Designing a minibinder for a LytTR family domain from Hallella sp.

The surface covered by this binder runs from a helix on the target, across the exposed edge of a strand, to a neighbouring group of strands and loops. Leucines, isoleucines and aromatic rings lie along it, with charged and polar side chains among them. The target was a LytTR family DNA-binding domain-containing protein from Hallella sp., possibly just one domain of the full protein, and the binder was 93 residues long.

Target sequence: MVLLSMKKLEERLKPHNFLRIHKSYIINMRHFLEMNRTRVTLDSQVVLPFGDSYREKLNSYITSKLLGR

Starting binder: MSKEEIEKLRKMSIKERAEFGRRQARRYIKEVKNGNVSLDDALEDLILNLAAAGLGKAKSKPGGGPSFIEFDEEDEELRDIMIDIILEFLDSQ

Predicted complex (target, then binder):
């Protein structure tokens, strides 16, 4: 029996441009198009909610990606 | 994976589908080691195979990898199975 957590997975996926935005969603940031106050839009016409507790992390990731850090 | 293969797989038990997922992870581990596919491409293909087996949800555009992974909120067993398989692949790298 292996103890598993979304937290461990999200950490291991982060170097591969996957970012957790919701208790149940990890998105591939290579497909990210835009966000508003409550939703992210991905290509393929996918729109997903993000959790309020993930907003700062999502904004920081987008800013870092745009600045090349 | 063909529609017929997916339909057959979806009729199997959760245990059988999990075994399928683990075989795919181990296959991709070998393909990355052999230089046949990049780690990132193998990771994306693995996620799509797990979704095809009903262990989670993923969607991709034509010719692209998965845009997101959705984990089952109510079925902790399915969620844990999908997580474990992806971690097995990643931990081998």
């Amino acid at each position: 029996m292996v103890l598993l957590s979304m937290k461990k997975l999200e950490e291991r996926l982060k170097p591969h441009n996957f970012l957790r935005i919701h208790k149940s969603y990890i998105i591939n940031m290579r497909h990210f198009l835009e966000m508003n106050r409550t939703r992210v839009t991905l290509d393929s016409q996918v729109v997903l909610p993000f959790g309020d507790s993930y907003r700062e992390k999502l904004n920081s990731y987008i800013t870092s990606k745009l600045l090349g850090r | 994976m063909s529609k017929e293969e997916i339909e057959k797989l979806r009729k199997m038990s959760i245990k059988e589908r999990a075994e399928f997922g683990r075989r795919q992870a181990r296959r991709y581990i070998k393909e990355v080691k052999n230089g046949n596919v990049s780690l990132d491409d193998a990771l994306e293909d693995l996620i799509l195979n797990l979704a095809a087996a009903g262990l989670g949800k993923a969607k991709s555009k034509p010719g692209g990898g998965p845009s997101f992974i959705e984990f089952d909120e109510e079925d902790e067993e399915l969620r844990d199975i999908m997580i474990d398989i992806i971690l097995e692949f990643l931990d081998s790298q």

In the starting model, binder helix 4 lay against the target helix, while helix 3 reached target H16, F18 and R30. Binder strand 1 paired with the target backbone at I26, and the loop leading into it passed target H31 and D43. All structures here were computed, and each outcome reflects a model's assessment of the interface, not a measurement. A script chose the substitutions, and each variant was built on and compared with the best design so far, called the incumbent.

1. The first variant combined K61->E in the binder's loop with L90->F in helix 4. K61 had touched target H31 and formed a salt bridge with D43, while L90 had rested against target R12 and L13. The pair came out level in the prediction and was not kept. E61 gave up the salt bridge but hydrogen-bonded to target S44, and F90 extended its reach to H16. Both changes may have been harmless, or their effects may have cancelled.

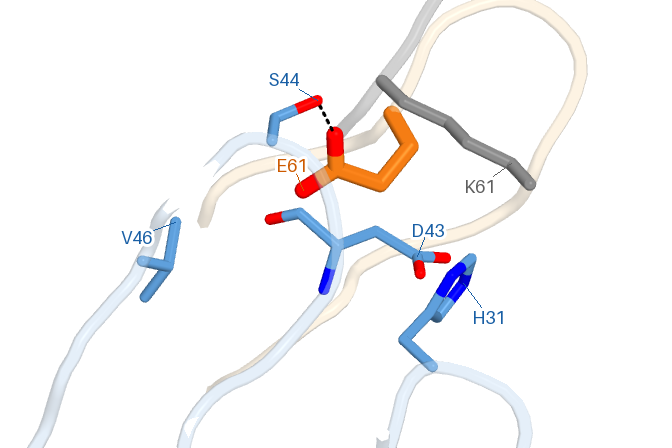
K61->E beside target H31, D43, S44 and V46, with the old side chain in gray, the new one in orange and target residues in blue. Throughout, dashed lines are the polar contacts of just the one model drawn; the text goes by what most predictions agree on, which may be fewer bonds.

2. L90->I altered only the binder leucine lying against target R12 and L13. The prediction was essentially unchanged, and the incumbent stayed. I90 retained both neighbours and showed a backbone hydrogen bond to R12. Isoleucine matches leucine in size and hydrophobicity, which probably let it cover the same patch.

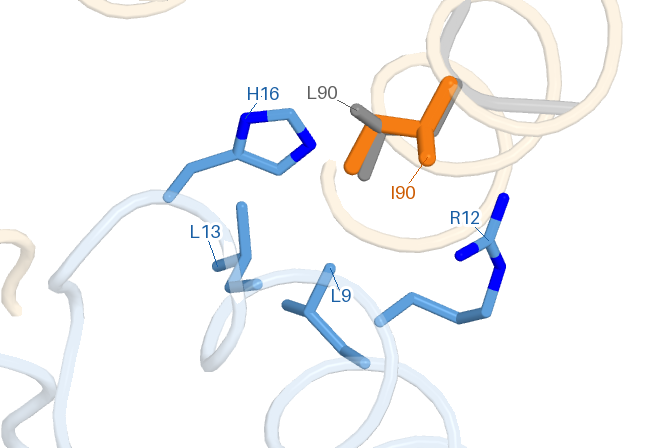
L90->I with target L9, R12, L13 and H16.

3. R79->K replaced an arginine in binder helix 4 that had only grazed target M6. The variant tied with the incumbent in silico and was set aside. K79 leaned against target V2, but trading one long, positive side chain for another at the margin of the interface seemed to matter little.

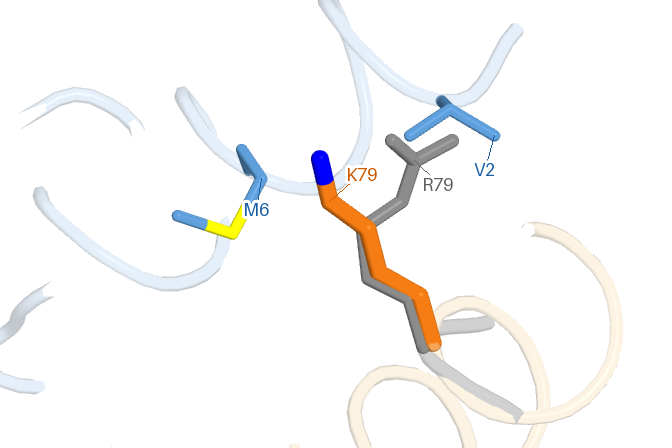
R79->K near target V2 and M6.

4. Further along helix 4, L87->K replaced a binder leucine nestled among target K8, L9 and R12. It came out behind in the prediction. K87 held on to L9 alone, and a new hydrogen bond elsewhere, from binder S67 to target D43, did not make up the difference. Leucine can lie against the hydrocarbon stems of lysine and arginine, whereas another positive charge was probably unwelcome between them.

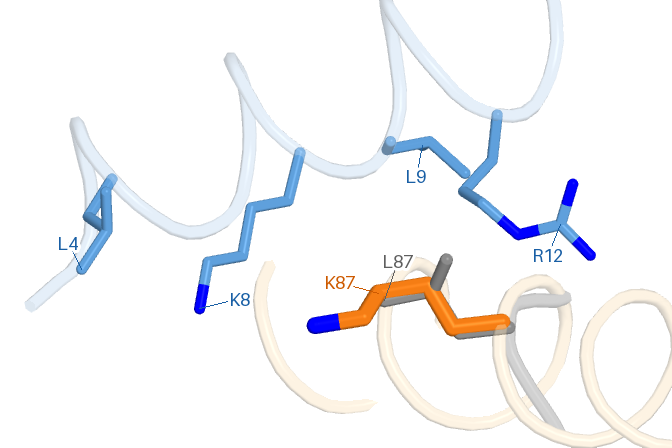
L87->K with target L4, K8, L9 and R12.

5. E70->K reversed the charge of a residue in binder strand 1 that lay against target Y25. This gave a predicted gain, and the variant became the incumbent. K70 touched the same tyrosine, so the contacts did not explain the result. A lysine can lay its chain and positive tip over an aromatic ring, which is one possible reason.

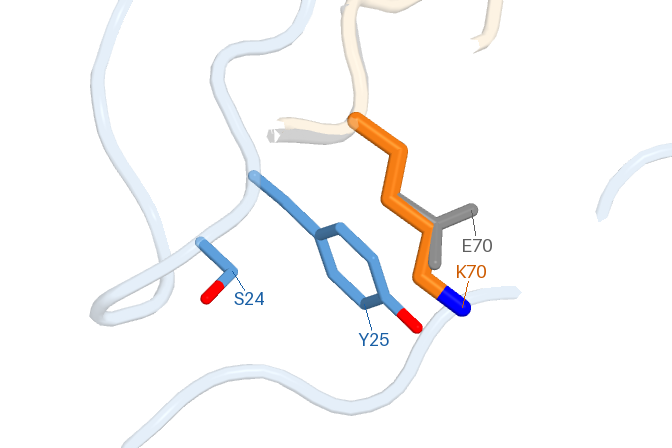
E70->K next to target S24 and Y25.

6. D40->E in binder helix 3 came together with I69->F in strand 1. D40 had a hydrogen bond to target H16 and a salt bridge to R30; I69 touched target F18 and paired its backbone with I26. The variant underperformed in silico. E40 kept the H16 bond but lost the salt bridge, F69 added side-chain contact with L13 and I26, and binder S67 lost a hydrogen bond to target S44. The missing charge pair or crowding by the ring could have been responsible, but neither substitution was tested alone.

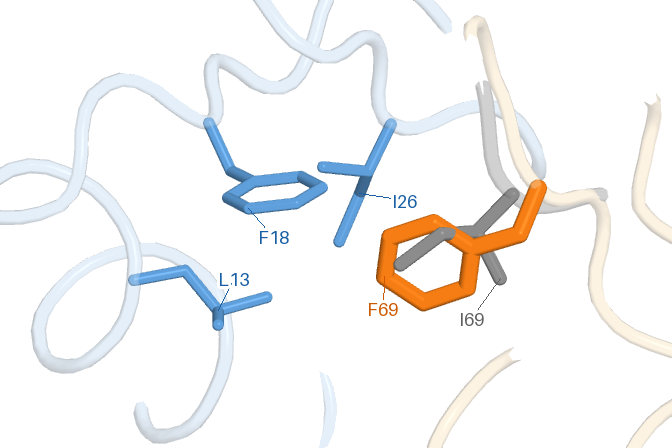
I69->F among target L13, F18 and I26.

7. E44->Y changed a glutamate in binder helix 3 that hydrogen-bonded to target N28 and formed a salt bridge with R30. The variant outperformed the incumbent in silico and took its place, carrying K70 along. Y44 settled against target F18, which binder L43 no longer touched, and hydrogen-bonded to R30. Binder K61 also gained contact with target H31 and S44, as did binder F68 with target Y25. Tyrosine plausibly suited this spot by offering a ring to the phenylalanine and a polar group to the arginine.

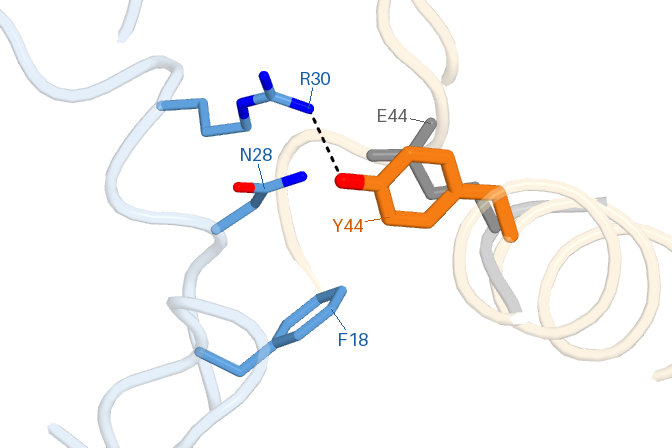
E44->Y with target F18, N28 and R30.

8. R79->K was tried again on the updated binder, where R79 had no persistent partner on the target. Once more the prediction hardly moved, and arginine stayed. K79 now reached target M6, while binder K61 slipped away from target S44. Any benefit from the extra contact was apparently small or offset.

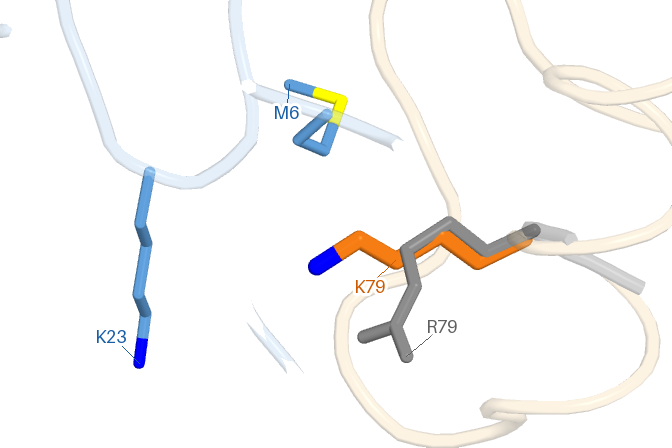
R79->K near target M6 and K23.

9. L39->K put a charge in binder helix 3 where leucine had leaned on target H16. The result was a predicted draw, leaving the incumbent in place. K39 made no lasting contact with the target, which suggested that the leucine's touch on H16 contributed little.

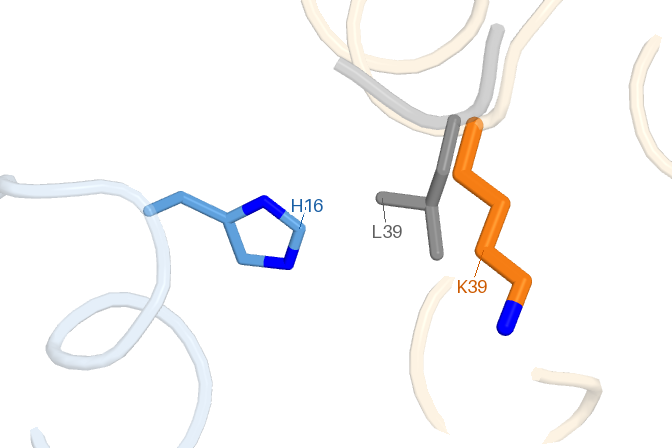
L39->K beside target H16.

10. F71->N replaced the phenylalanine just past binder strand 1, whose ring sat among target M6, L9 and I26 and whose backbone bonded to S24. The predicted loss was large. N71 preserved the backbone bond and the M6 contact but reached neither L9 nor I26. Other contacts went too, including a salt bridge from binder D91 to target K8. A small polar amide was probably a poor filler for this hydrophobic hollow.

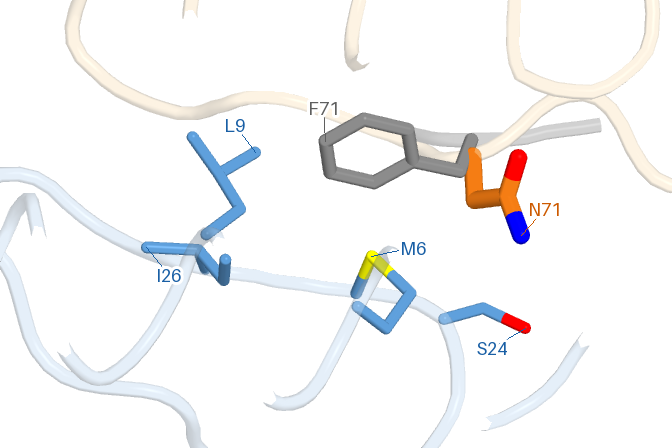
F71->N with target M6, L9, S24 and I26.

11. Y44->L and I69->S changed two binder residues that both touched target F18. Y44 also hydrogen-bonded to target R30, and I69 paired its backbone with I26. The variant came out far behind in the prediction. L44 stayed on F18 but could not bond to R30, while S69 kept the backbone pairing and lost F18. Less cover over that ring and the missing hydrogen bond were both plausible causes, and their shares could not be separated.

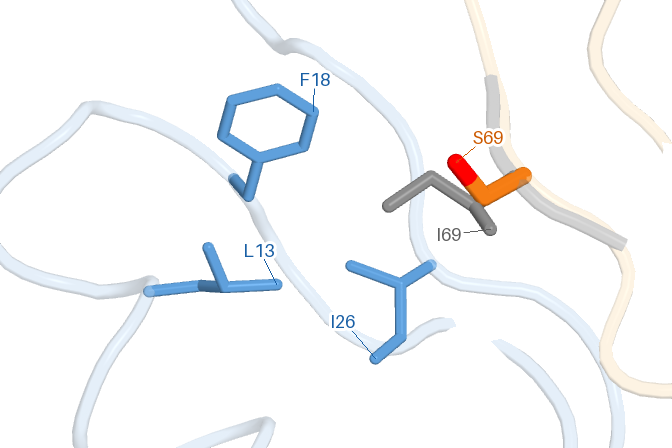
I69->S with target L13, F18 and I26.

12. F68->Q replaced a ring in binder strand 1 that spanned target Y25, I27, L42, V46 and L48. A predicted loss followed. Q68 touched only L48, and binder K59 came away from target V46. This broad, largely nonpolar patch seemed to need a wide hydrophobic face, which glutamine lacks.

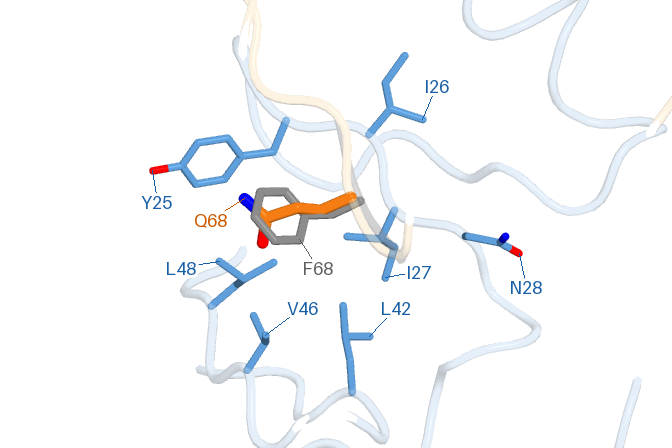
F68->Q with target Y25, I27, L42, V46 and L48 among the residues drawn.

13. F71->V put a small hydrophobic residue in place of the binder ring that contacted target M6, L9 and I26. It underperformed in silico, though less severely than asparagine had. V71 touched M6 and S24 and kept the backbone bond, but fell short of L9 and I26. Being nonpolar was apparently not enough without the reach of the ring.

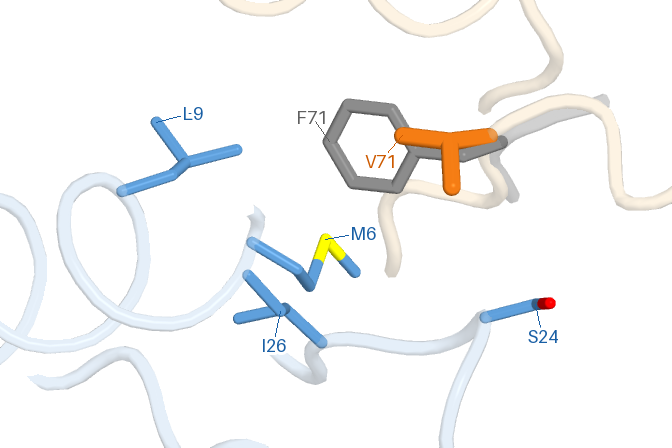
F71->V with target M6, L9, S24 and I26.

14. D84->E lengthened an acidic side chain in binder helix 4 that had no regular contact with the target. The variant finished even in the prediction and was not adopted. E84 reached target L4, and binder K61 lost touch with target S44. A glutamate brushing a leucine at the rim probably had little to offer.

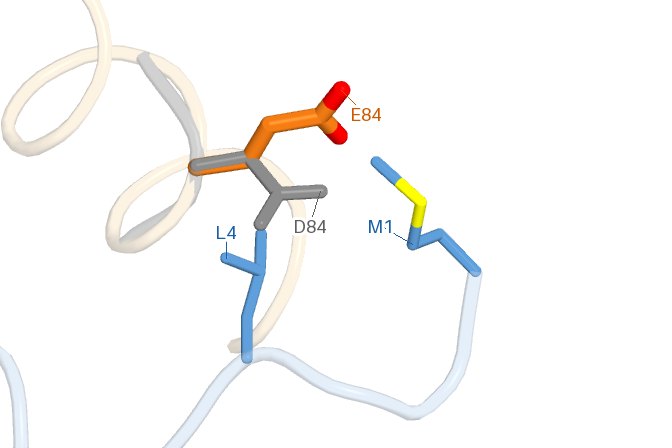
D84->E near target M1 and L4.

15. L90->Y placed an aromatic residue where the binder leucine touched target R12 and L13 and made a backbone hydrogen bond to R12. The variant fell behind in the prediction. Y90 lay against R12 and H16, without the L13 contact or the backbone bond, and binder F68 lost target Y25. Isoleucine and phenylalanine had both kept L13 in the earlier level variants, the latter alongside another substitution. Losing L13, perhaps to accommodate the hydroxyl, was therefore a likelier cause than the ring itself.

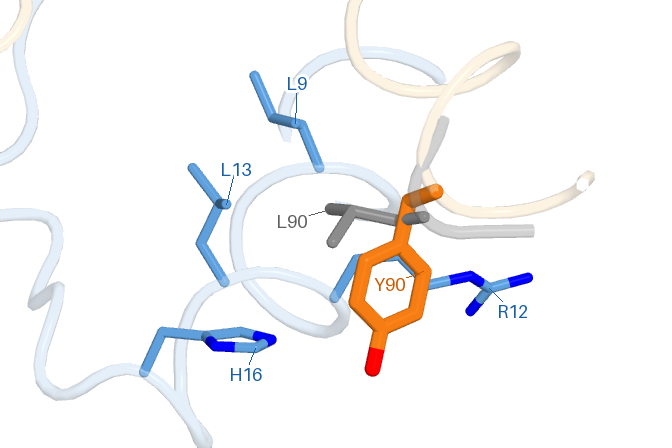
L90->Y with target L9, R12, L13 and H16.

16. F71->Q offered a longer polar side chain in place of the binder ring among target M6, L9 and I26. The outcome was a predicted loss. Like asparagine and valine, Q71 retained M6 and the S24 backbone bond while losing L9 and I26. New hydrogen bonds from binder Y44 to target N28 and from binder D80 to target S5 may have softened the drop relative to asparagine. All three replacements pointed to a need for hydrophobic bulk.

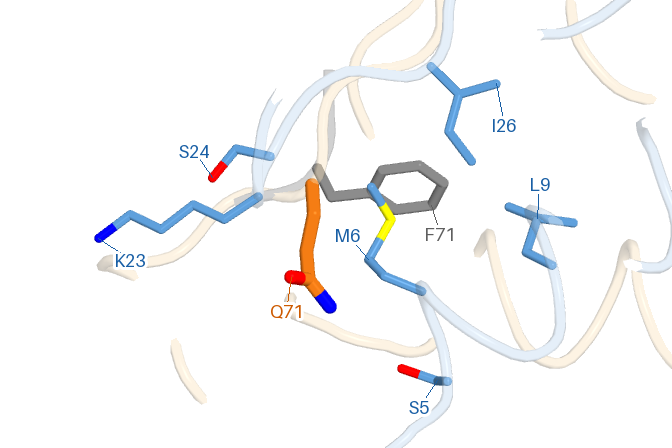
F71->Q with target S5, M6, L9, K23, S24 and I26.

17. P66->S changed the proline leading into binder strand 1, whose backbone hydrogen-bonded to target N28. This variant underperformed the incumbent in silico. S66 made the same bond, but nearby binder F68 lost contact with target Y25 and L42. Proline restricts the backbone, so it may have helped hold the strand and its phenylalanine in position.

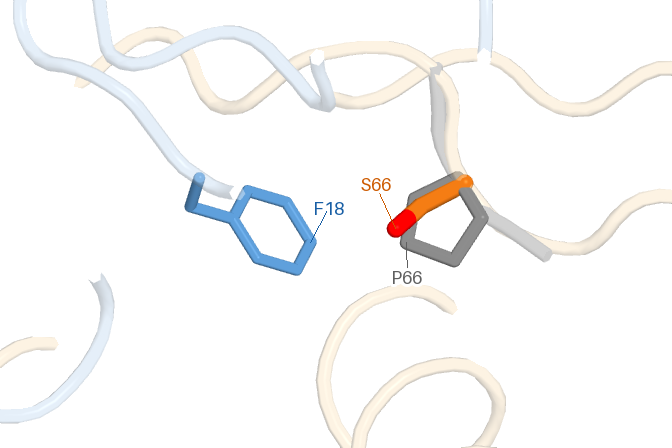
P66->S near target F18.

18. D84->S removed the charge from the helix 4 aspartate, which had stayed largely clear of the target. There was no appreciable predicted change, and the incumbent stood. S84 likewise found no lasting partner. Together with the glutamate result, this suggested a tolerant position outside the core of the interface.

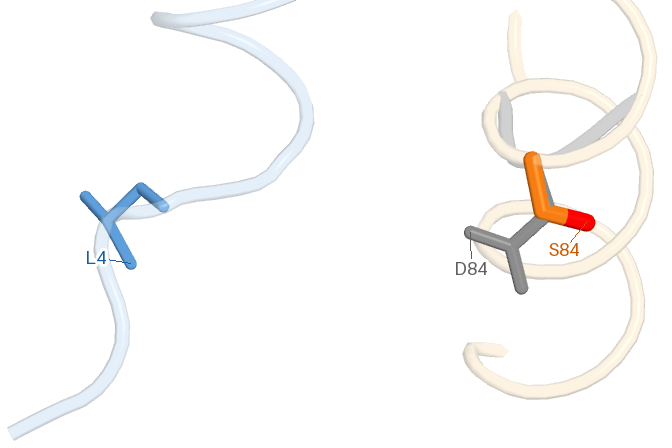
D84->S near target L4.

19. K61->S in the binder's loop was paired with R79->K in helix 4. K61 had touched target H31, D43 and S44, hydrogen-bonding to S44, while R79 had no consistent contact. The variant came out ahead in the prediction and became the incumbent. S61 stayed against H31 and hydrogen-bonded to D43, and K79 touched target M6. Binder P66 gained contact with target F18, while binder F68 lost target Y25. Since R79->K alone had been neutral on the same incumbent, the serine was the likelier contributor, perhaps by letting the loop settle closer. It was never tested alone, however, so the two may have acted together.

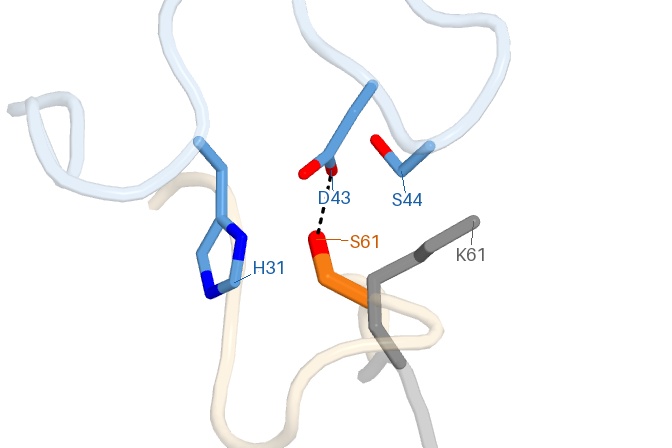
K61->S with target H31, D43 and S44.

That variant was the best design overall, carrying E44->Y, K61->S, E70->K and R79->K. It came out far ahead of the starting binder in the prediction, and its interface was modelled with confidence.

Final binder: MSKEEIEKLRKMSIKERAEFGRRQARRYIKEVKNGNVSLDDALYDLILNLAAAGLGKAKSSPGGGPSFIKFDEEDEELKDIMIDIILEFLDSQ

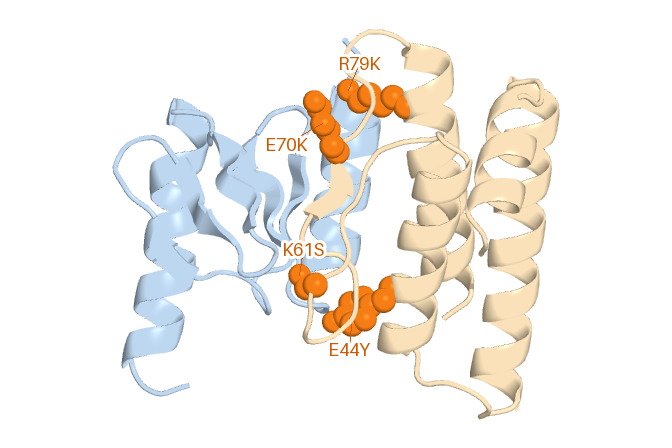
The final complex, with the target in pale blue, the binder in pale orange and the side chains that differ from the start as orange spheres.

For this target, the predictions favor a binder strand that pairs with the backbone at target S24, I26 and N28 and is anchored by large hydrophobic side chains. Binder F71 filled the hollow formed by target M6, L9 and I26, and binder F68 covered target I27, L42, V46 and L48. Proline was preferred to serine at binder position 66, just ahead of the strand. Along the target helix, the models favor leucine at binder position 87, and leucine or isoleucine at 90 in contact with target L13.

Around that core, the predictions favor tyrosine at binder position 44, between target F18 and R30, and lysine at 70, beside target Y25. Serine at 61, near target H31 and D43, was supported only in combination with lysine at 79, and the case for keeping D40 and I69 also rested on paired substitutions. Binder positions 39, 79 and 84 tolerated the single changes tried. The predictions argue against smaller or polar residues at 71, glutamine at 68, tyrosine at 90, and a positive charge at 87 between target K8 and R12.